# Design review: an antibody Fv against a bacterial antibiotic biosynthesis monooxygenase

The target was a bacterial antibiotic biosynthesis monooxygenase: MSEPTASSERPAPPVGSVVRLWHGWVETVNKDEYIAYMDRSGMAGYRETPGNRGAYIMSRDHEDGRSTIVTVSYWESFDAIRAFAGDEIDRARFYPEDDQFLVDREWIVTHYTVGA

The starting Fv, numbered sequentially along each chain (H: heavy, L: light, target residues unprefixed): VH: DVQLQESGPSLVKPSQTLSLTCSVTGDSSTIEFLSWIRKFPGNRLEYMGYVSYKGKAKYNPSLKSRISITRDTSKNQYYLDLNSVTTEDTATYYCANDMGEYWGQGTLVTVSA VL: DIVLTQSPATLSVTPGNSVSLSCRASQSIENSLHWYQQKSHESPRLLIKAASTLESGIPSRFSGSGSGTDFTLSINSVETEDFGMYFCQQLLRSPLTFGGGTKLEIK

Modelled complex:
């Protein structure tokens, strides 16, 4: 049984790295389709940007038939994020198909510095 | 730069439809989402909703089926329709972009018999 | 709906003094808060984005702080042109909502 090599290819971000976090909400029935769309659109764009150290999509289903979507991305620095997002790094960037999926969205993206 | 300007009637009778236009001049590509906001007497602001550049709109639930926000990209214009108005809809109406960097000058609409 | 409570409703100040205006959210909104100024006969003017980022062209005497539920707009050495209404707005969840405003007036 062969071991996947993914974990050896994604070392932990060093202290001082920046995490970019965004939340959106969709109908649960559309969740998988939206995740696939984001993976090939926004997340692919992150991963292609120099200084990106990883980009992931997470979800949580709720009893009301909606799901929270979270995007988490790791970056060497704020300057690396500016290369993707421009000087207004806190502004969320949306792709055309987001409108047909998102029932609600964060307009402001939050950033955290890795402390440990 | 970009400029936003509201236009439409200043007086509307109860039960009628309030219809306003937001005209965009300058670098209209800067506007990805166009919002309508109103300010009631007494300085209360209410976010009414928005329309995206793809024409999808999202509305404040308090306005439900009374509101329609649309766009005409060939004219760089955005429209607000608010049906079945009452005197409680008297307010100054503004258009603005999604992050609030650009606002029109506002237009006062009075709903009176 | 997320309720934003601004206090005080009215703040009287002598030009040259510094002031702080409060905005409290009914639930955590992280840093998803804008501050606006609206003078008489003018449209709202964006001052602070994302709780603490000064908008281009806004004097450095304005600053924003806070996260979660408690936010503050500070004006260091108030000038006569600063009098007017101040509003906060949350941008976390629909419907987007505004605070009730603080009127800054000359003492």
């Amino acid at each position: 049984m062969s071991e996947p090599t993914a974990s050896s290819e994604r070392p932990a971000p060093p202290v001082g790295s920046v995490v970019r976090l965004w939340h959106g909400w969709v109908e649960t029935v559309n969740k998988d389709e939206y995740i696939a769309y984001m993976d090939r659109s926004g997340m692919a764009g992150y991963r292609e940007t120099p200084g990106n150290r990883g980009a992931y999509i997470m979800s949580r289903d709720h009893e009301d038939g909606r799901s929270t979507i979270v995007t988490v991305s790791y970056w060497e620095s704020f300057d690396a994020i500016r290369a993707f997002a421009g000087d207004e790094i806190d502004r969320a960037r949306f792709y055309p198909e987001d409108d047909q999926f998102l029932v609600d969205r964060e307009w402001i993206v939050t950033h955290y510095t890795v402390g440990a | 730069d970009v400029q936003l300007q509201e236009s439409g009637p200043s007086l509307v009778k109860p039960s009628q439809t309030l219809s306003l236009t937001c005209s965009v001049t300058g670098d209209s590509s800067t506007i990805e989402f166009l919002s309508w906001i109103r300010k009631f007497p007494g300085n209360r602001l209410e976010y009414m909703g928005y329309v995206s550049y793809k024409g999808k709109a999202k509305y404040n639930p308090s306005l439900k089926s009374r509101i329609s926000i649309t766009r005409d990209t060939s004219k760089n214009q955005y429209y607000l329709d608010l049906n079945s108005v009452t005197t409680e809809d008297t307010a100054t109406y503004y258009c603005a972009n999604d992050m609030g960097e650009y606002w029109g000058q506002g237009t006062l609409v009075t709903v009176s018999a | 709906d997320i309720v934003l409570t601004q206090s005080p409703a009215t703040l009287s100040v002598t030009p040259g003094n510094s002031v702080s205006l409060s905005c409290r959210a009914s639930q955590s909104i992280e840093n998803s808060l804008h501050w606006y100024q609206q003078k008489s006969h003018e449209s709202p003017r964006l001052l602070i984005k994302a709780a603490s980022t000064l908008e281009s062209g806004i004097p450095s005497r304005f600053s924003g702080s806070g996260s979660g539920t408690d936010f503050t707009l500070s004006i260091n050495s108030v000038e006569t042109e600063d009098f007017g209404m101040y509003f906060c707005q949350q941008l976390l969840r629909s419907p987007l909502t505004f605070g009730g405003g603080t009127k800054l007036e000359i003492k």

All structures and outcomes here came from computational prediction, and none from measurement.

## Design 1: H:E101D + L:S94H

The predicted interaction between the target and the H:E101D + L:S94H variant suffered badly. In the starting design, H:E101 of CDR-H3 formed a salt bridge with R91 while lying near the like-charged E88, and L:S94 of CDR-L3 hydrogen-bonded to D104 through both backbone and side chain. The variant could not be placed reliably on the target. The shorter acid, the bulkier histidine or both may have been responsible, and neither was kept.

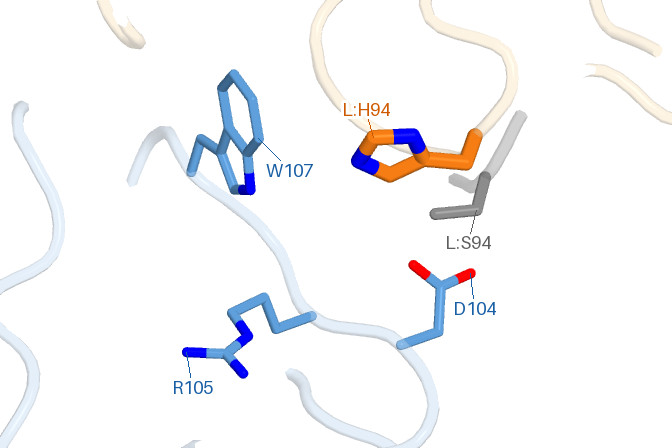
L:S94H beside D104, R105 and W107, with the old side chain in gray, the new one in orange and target residues in blue. Here and below, any dashes link polar atoms that lie close in one sampled model; only those that persist from model to model count as bonds in the text.

## Design 2: H:Y50L

H:Y50L was expected to weaken binding greatly. The CDR-H2 tyrosine had rested against W107, and with leucine no dependable binding mode emerged. A branched aliphatic side chain probably could not replace the broad ring surface offered to the tryptophan, so tyrosine stayed.

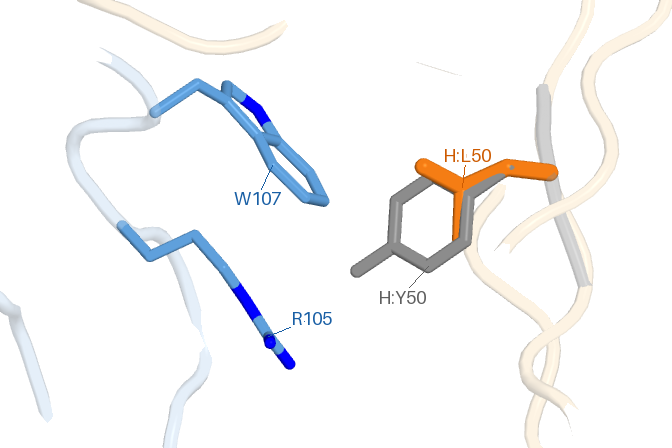
H:Y50L, laid onto the earlier design's pose, with R105 and W107.

## Design 3: H:D98S

H:D98S was evaluated for its effect on binding, and the computed call was neutral. Serine at this CDR-H3 position still touched W107 but gave up the aspartate's salt bridge to R91, and neighboring H:M99 lost contact with I108. The bridge therefore looked dispensable, perhaps because H:E101 also paired with R91. The starting design remained the best so far.

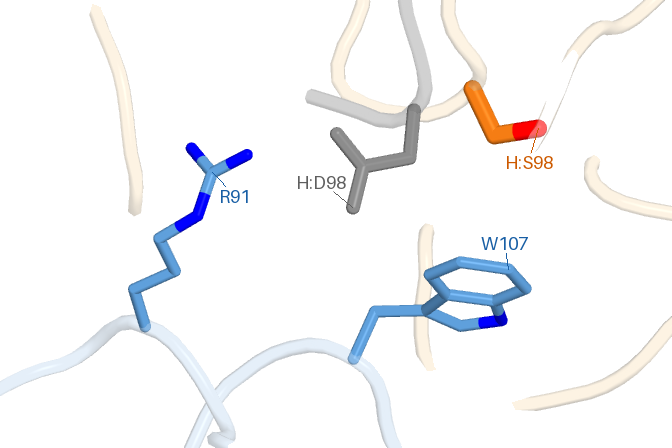
H:D98S with target residues R91 and W107.

## Design 4: L:R93K + L:S94T

There was reason to expect that L:R93K + L:S94T made binding much weaker. L:R93 had lain against W25 and formed a salt bridge with D104, the same aspartate held by L:S94. Although the mutations preserved a positive charge and a hydroxyl, the modelled complex became uncertain. This suggested that side-chain shape mattered here, without showing at which position. Both were dropped.

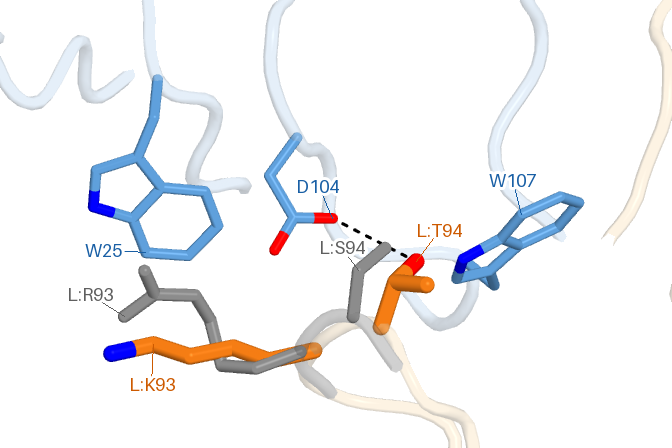
L:R93K + L:S94T near W25, D104 and W107.

## Design 5: L:R93I

The modelled interaction with the target suffered severely in the L:R93I variant. Isoleucine offered a hydrophobic surface that might have suited W25, but it had neither the reach of arginine nor a charge for D104. No trustworthy pose was available to show which loss mattered more, and arginine was retained.

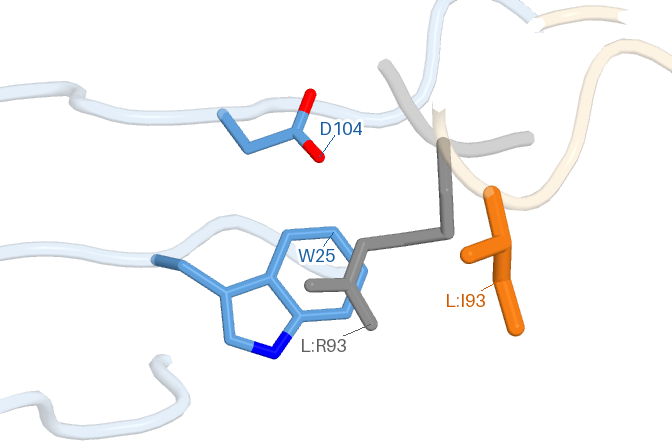
L:R93I with W25 and D104 of the target.

## Design 6: L:R93K

L:R93K alone was expected to weaken binding. Its placement was uncertain, but positive charge was apparently not enough: the flat guanidinium of arginine may be better at lying against W25 while pairing with D104. The penalty was milder than in design 4, which suggested that L:S94T had added a cost there. Lysine was not adopted.

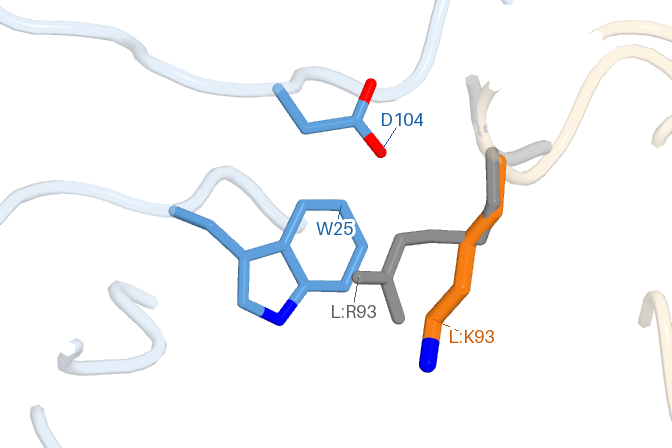
L:R93K alongside W25 and D104.

## Design 7: H:F33N

For H:F33N, the predicted effect on binding was strongly unfavorable. This CDR-H1 phenylalanine had nestled against F94, R105 and W107, and the variant found no convincing position on the target. A small polar amide was probably a poor substitute among aromatic rings and the long arm of an arginine. Phenylalanine stayed.

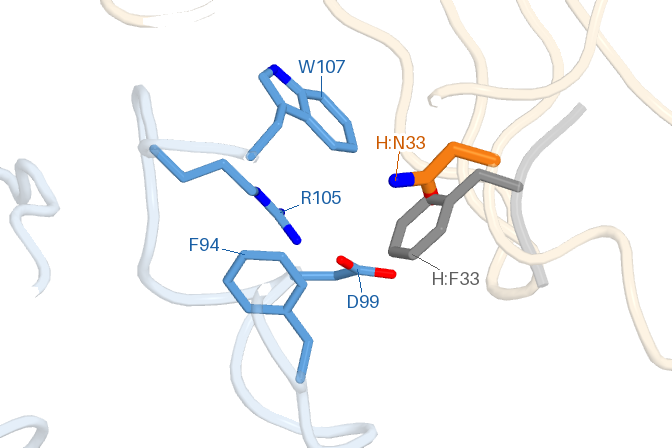
H:F33N amid F94, D99, R105 and W107.

## Design 8: L:S94L

There was reason to expect weaker binding from L:S94L. Leucine removed the hydroxyl that had bonded to D104 and would have put a nonpolar group beside the carboxylate. That explanation remained an inference, since the variant's pose was unreliable. The starting design was still the best so far.

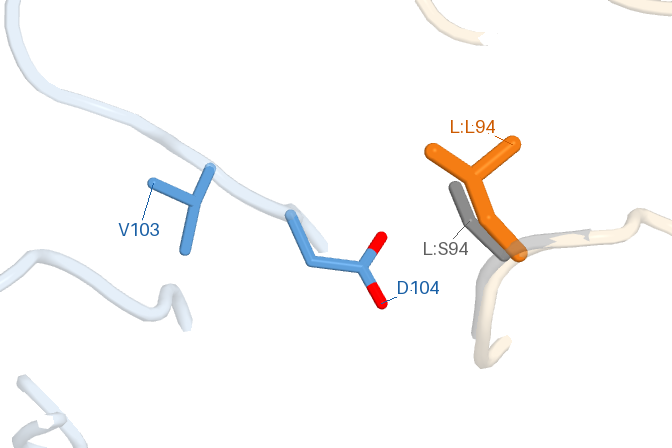
L:S94L next to V103 and D104.

## Design 9: H:E101Y + L:R93N

The computed interaction between the target and the H:E101Y + L:R93N variant suffered heavily. Each mutation removed a charge that had supported a salt bridge, from H:E101 to R91 and from L:R93 to D104, and no credible complex resulted. Earlier replacements of L:R93 made asparagine a plausible cause, but the tyrosine's share could not be separated. Neither was carried forward.

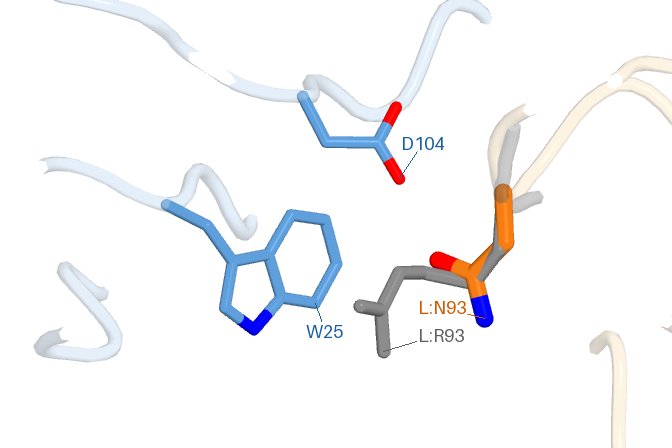
L:R93N, superimposed on the earlier design's pose, with W25 and D104.

## Design 10: L:E30P

L:E30P was expected to improve binding. The CDR-L1 glutamate had sat close to the target's E106, pressing negative charges together. Proline removed that pairing and only grazed T110, so the gain probably owed more to relieved repulsion than to new packing, though a stiffer loop may also have helped. This became the best design so far.

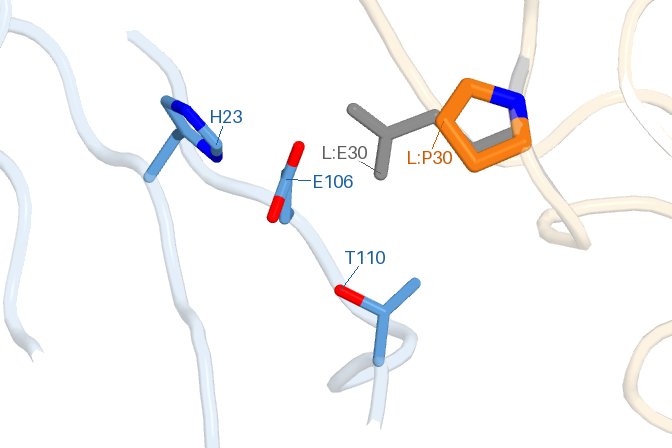
L:E30P with target residues H23, E106 and T110.

## Design 11: L:S94E

L:S94E was evaluated on top of L:E30P, and the predicted call on binding was unfavorable. The backbone hydrogen bond to D104 survived, and glutamate lay against that residue. However, the serine's side-chain bond had given way to one carboxylate beside another, a repulsion that likely explained the setback. Serine was kept.

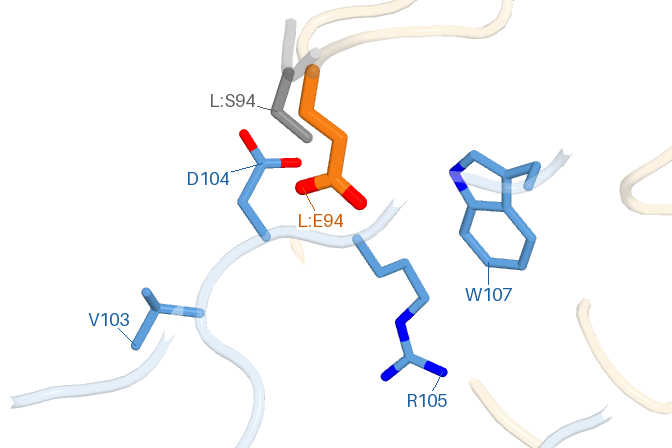
L:S94E beside V103, D104, R105 and W107.

## Design 12: L:L91V

There was reason to expect that L:L91V made binding far weaker. The CDR-L3 leucine had pressed against W107, and with valine the Fv had no well-defined placement. Valine is also hydrophobic, but it is shorter and branches nearer the backbone, so it may have fallen short of the tryptophan or disturbed the loop. The mutation was discarded.

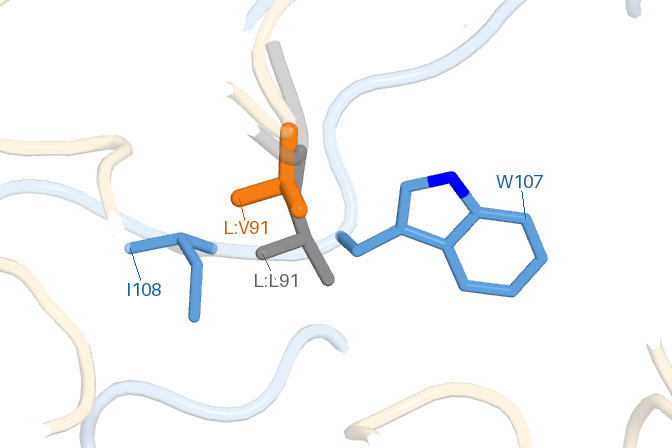
L:L91V with W107 and I108.

## Design 13: L:L92K

The predicted interaction between the target and the L:L92K variant benefited greatly. Leucine at this CDR-L3 position had lain against E106 with nothing to offer its charge. Lysine preserved that packing and added a salt bridge, probably because its long hydrocarbon stem could stand in for leucine while its amine met the carboxylate. L:L92K joined L:E30P in the best design so far.

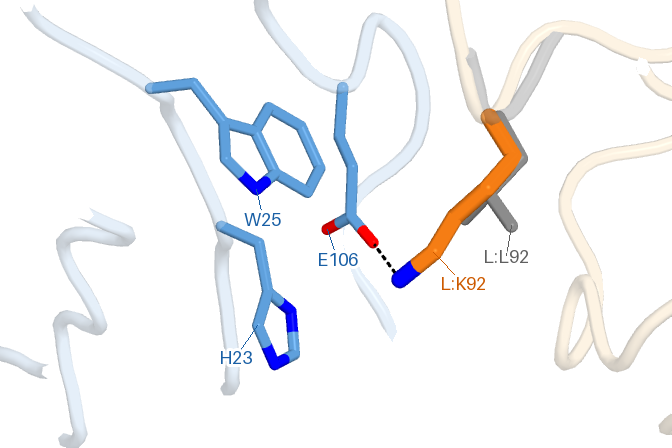
L:L92K near the target's H23, W25 and E106.

## Design 14: L:S94Q

L:S94Q was expected to leave binding about as it was. Glutamine kept the backbone hydrogen bond to D104 and leaned on that residue, while the serine's side-chain bond and the packing of L:L91 against W107 were lost. The hydroxyl was thus not essential in this background. A neutral polar group may suit D104 better than leucine or glutamate, although those were tried without L:L92K. The mutation was not carried forward.

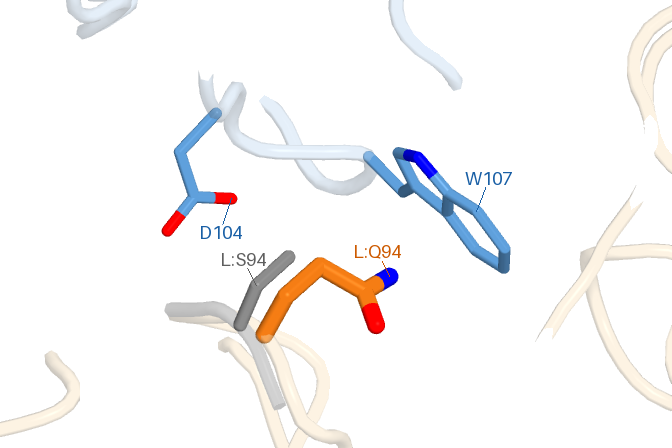
L:S94Q with D104 and W107.

## Design 15: H:K54N + H:D98V

H:K54N + H:D98V was evaluated for its effect on binding, and the computed call was favorable. In CDR-H2, H:K54 had merely brushed P96 and D99, whereas the shorter asparagine hydrogen-bonded to the backbone of P96 and to D99. H:V98 stayed against W107 but lacked the salt bridge to R91, and H:M99 lost its contact with I108.

The same losses had been neutral in design 3, making the asparagine's bonds a plausible source of the gain. Valine might also have been a better neighbor for the tryptophan, however, and neither mutation was tried alone. Both entered the best design so far.

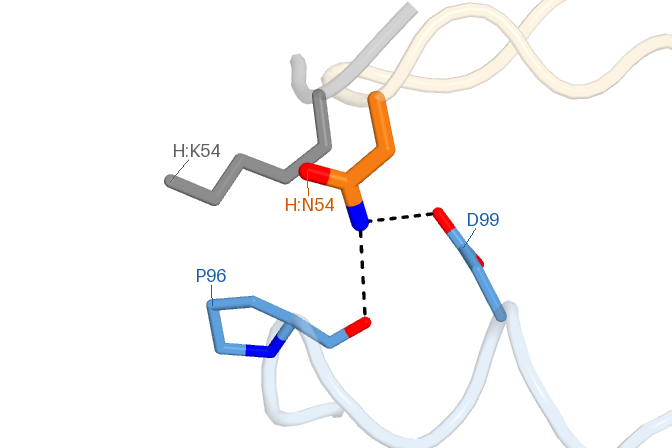
H:K54N with target residues P96 and D99.

## Design 16: H:F33G + H:E101K

There was reason to expect that H:F33G + H:E101K made binding weaker. Glycine removed the ring that had met F94, R105 and W107, while lysine reversed the charge that had paired with R91. Neither new residue held a consistent contact with the target. H:E32 picked up a salt bridge to R91, which apparently did not make up the difference. The cost could not be divided between the mutations, and both were dropped.

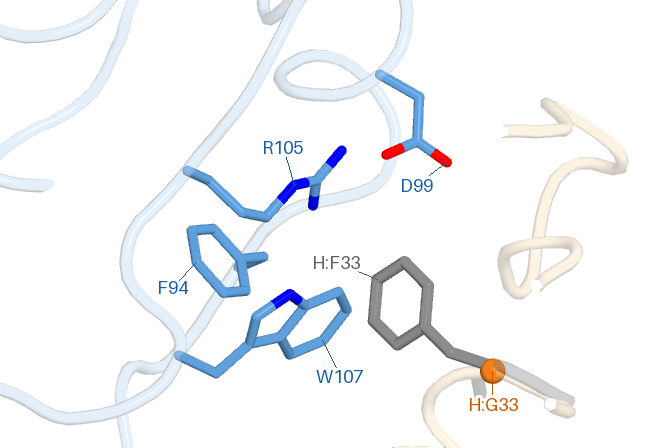
H:F33G among F94, D99, R105 and W107.

## Design 17: L:P30E + L:K92R

The modelled interaction between the target and the L:P30E + L:K92R variant suffered. Proline had by now settled against T110. The restored glutamate kept that contact and hydrogen-bonded to T110 and Y112, while arginine preserved the packing and salt bridge with E106. Elsewhere, H:Y53 gained contact with P96, but L:L91 lost a backbone-to-backbone hydrogen bond with W107. That loss may have mattered, yet the contacts did not clearly explain the result or single out either mutation. Neither was kept.

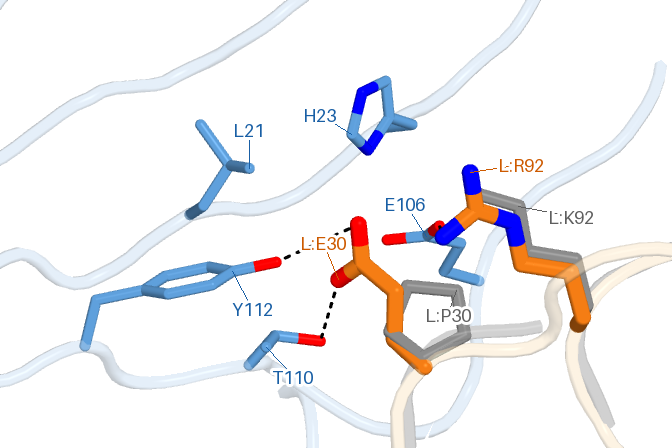
L:P30E + L:K92R with the target's L21, H23, E106, T110 and Y112.

## The final design and what the target wants

Design 15 was the best overall. It carried H:K54N + H:D98V + L:E30P + L:L92K, had a confidently modelled interface and was predicted to bind far better than the starting Fv.

Its sequence: VH: DVQLQESGPSLVKPSQTLSLTCSVTGDSSTIEFLSWIRKFPGNRLEYMGYVSYNGKAKYNPSLKSRISITRDTSKNQYYLDLNSVTTEDTATYYCANVMGEYWGQGTLVTVSA VL: DIVLTQSPATLSVTPGNSVSLSCRASQSIPNSLHWYQQKSHESPRLLIKAASTLESGIPSRFSGSGSGTDFTLSINSVETEDFGMYFCQQLKRSPLTFGGGTKLEIK

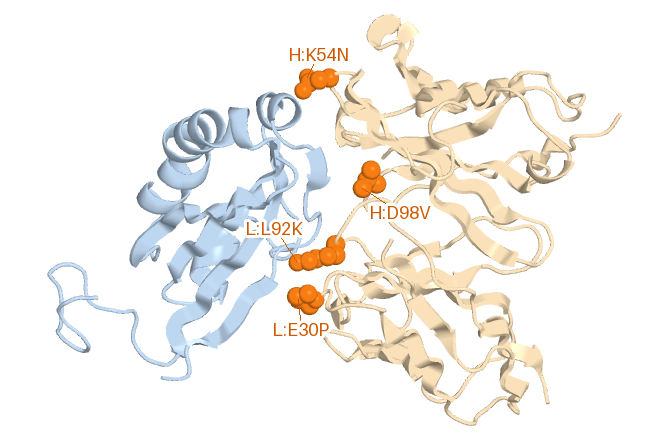
The whole final complex, with the target in pale blue, the binder in pale orange and side chains that differ from the start as orange spheres.

The predictions favored an aromatic and hydrophobic surround for W107, supplied by H:F33, H:Y50, H:V98, L:L91 and L:L96. The rings at H:33 and H:50 and the full length of leucine at L:91 appeared especially important. H:98 was more permissive and did not need its charge.

They also favored positive partners for the nearby acids: arginine specifically at L:93, against W25 and D104, and lysine at L:92, against E106, which gave the largest predicted gain in a single step. Proline was preferred to glutamate at L:30, and serine or glutamine suited L:94. Asparagine at H:54, bonded to P96 and D99, was favored together with valine at H:98. Glutamate at H:101 maintained the pairing with R91, though it was never changed alone.

The predictions argued against trimming the large side chains around W107, placing acids near D104 or E106, and assuming that a conservative swap such as L:R93K or L:L91V would be harmless.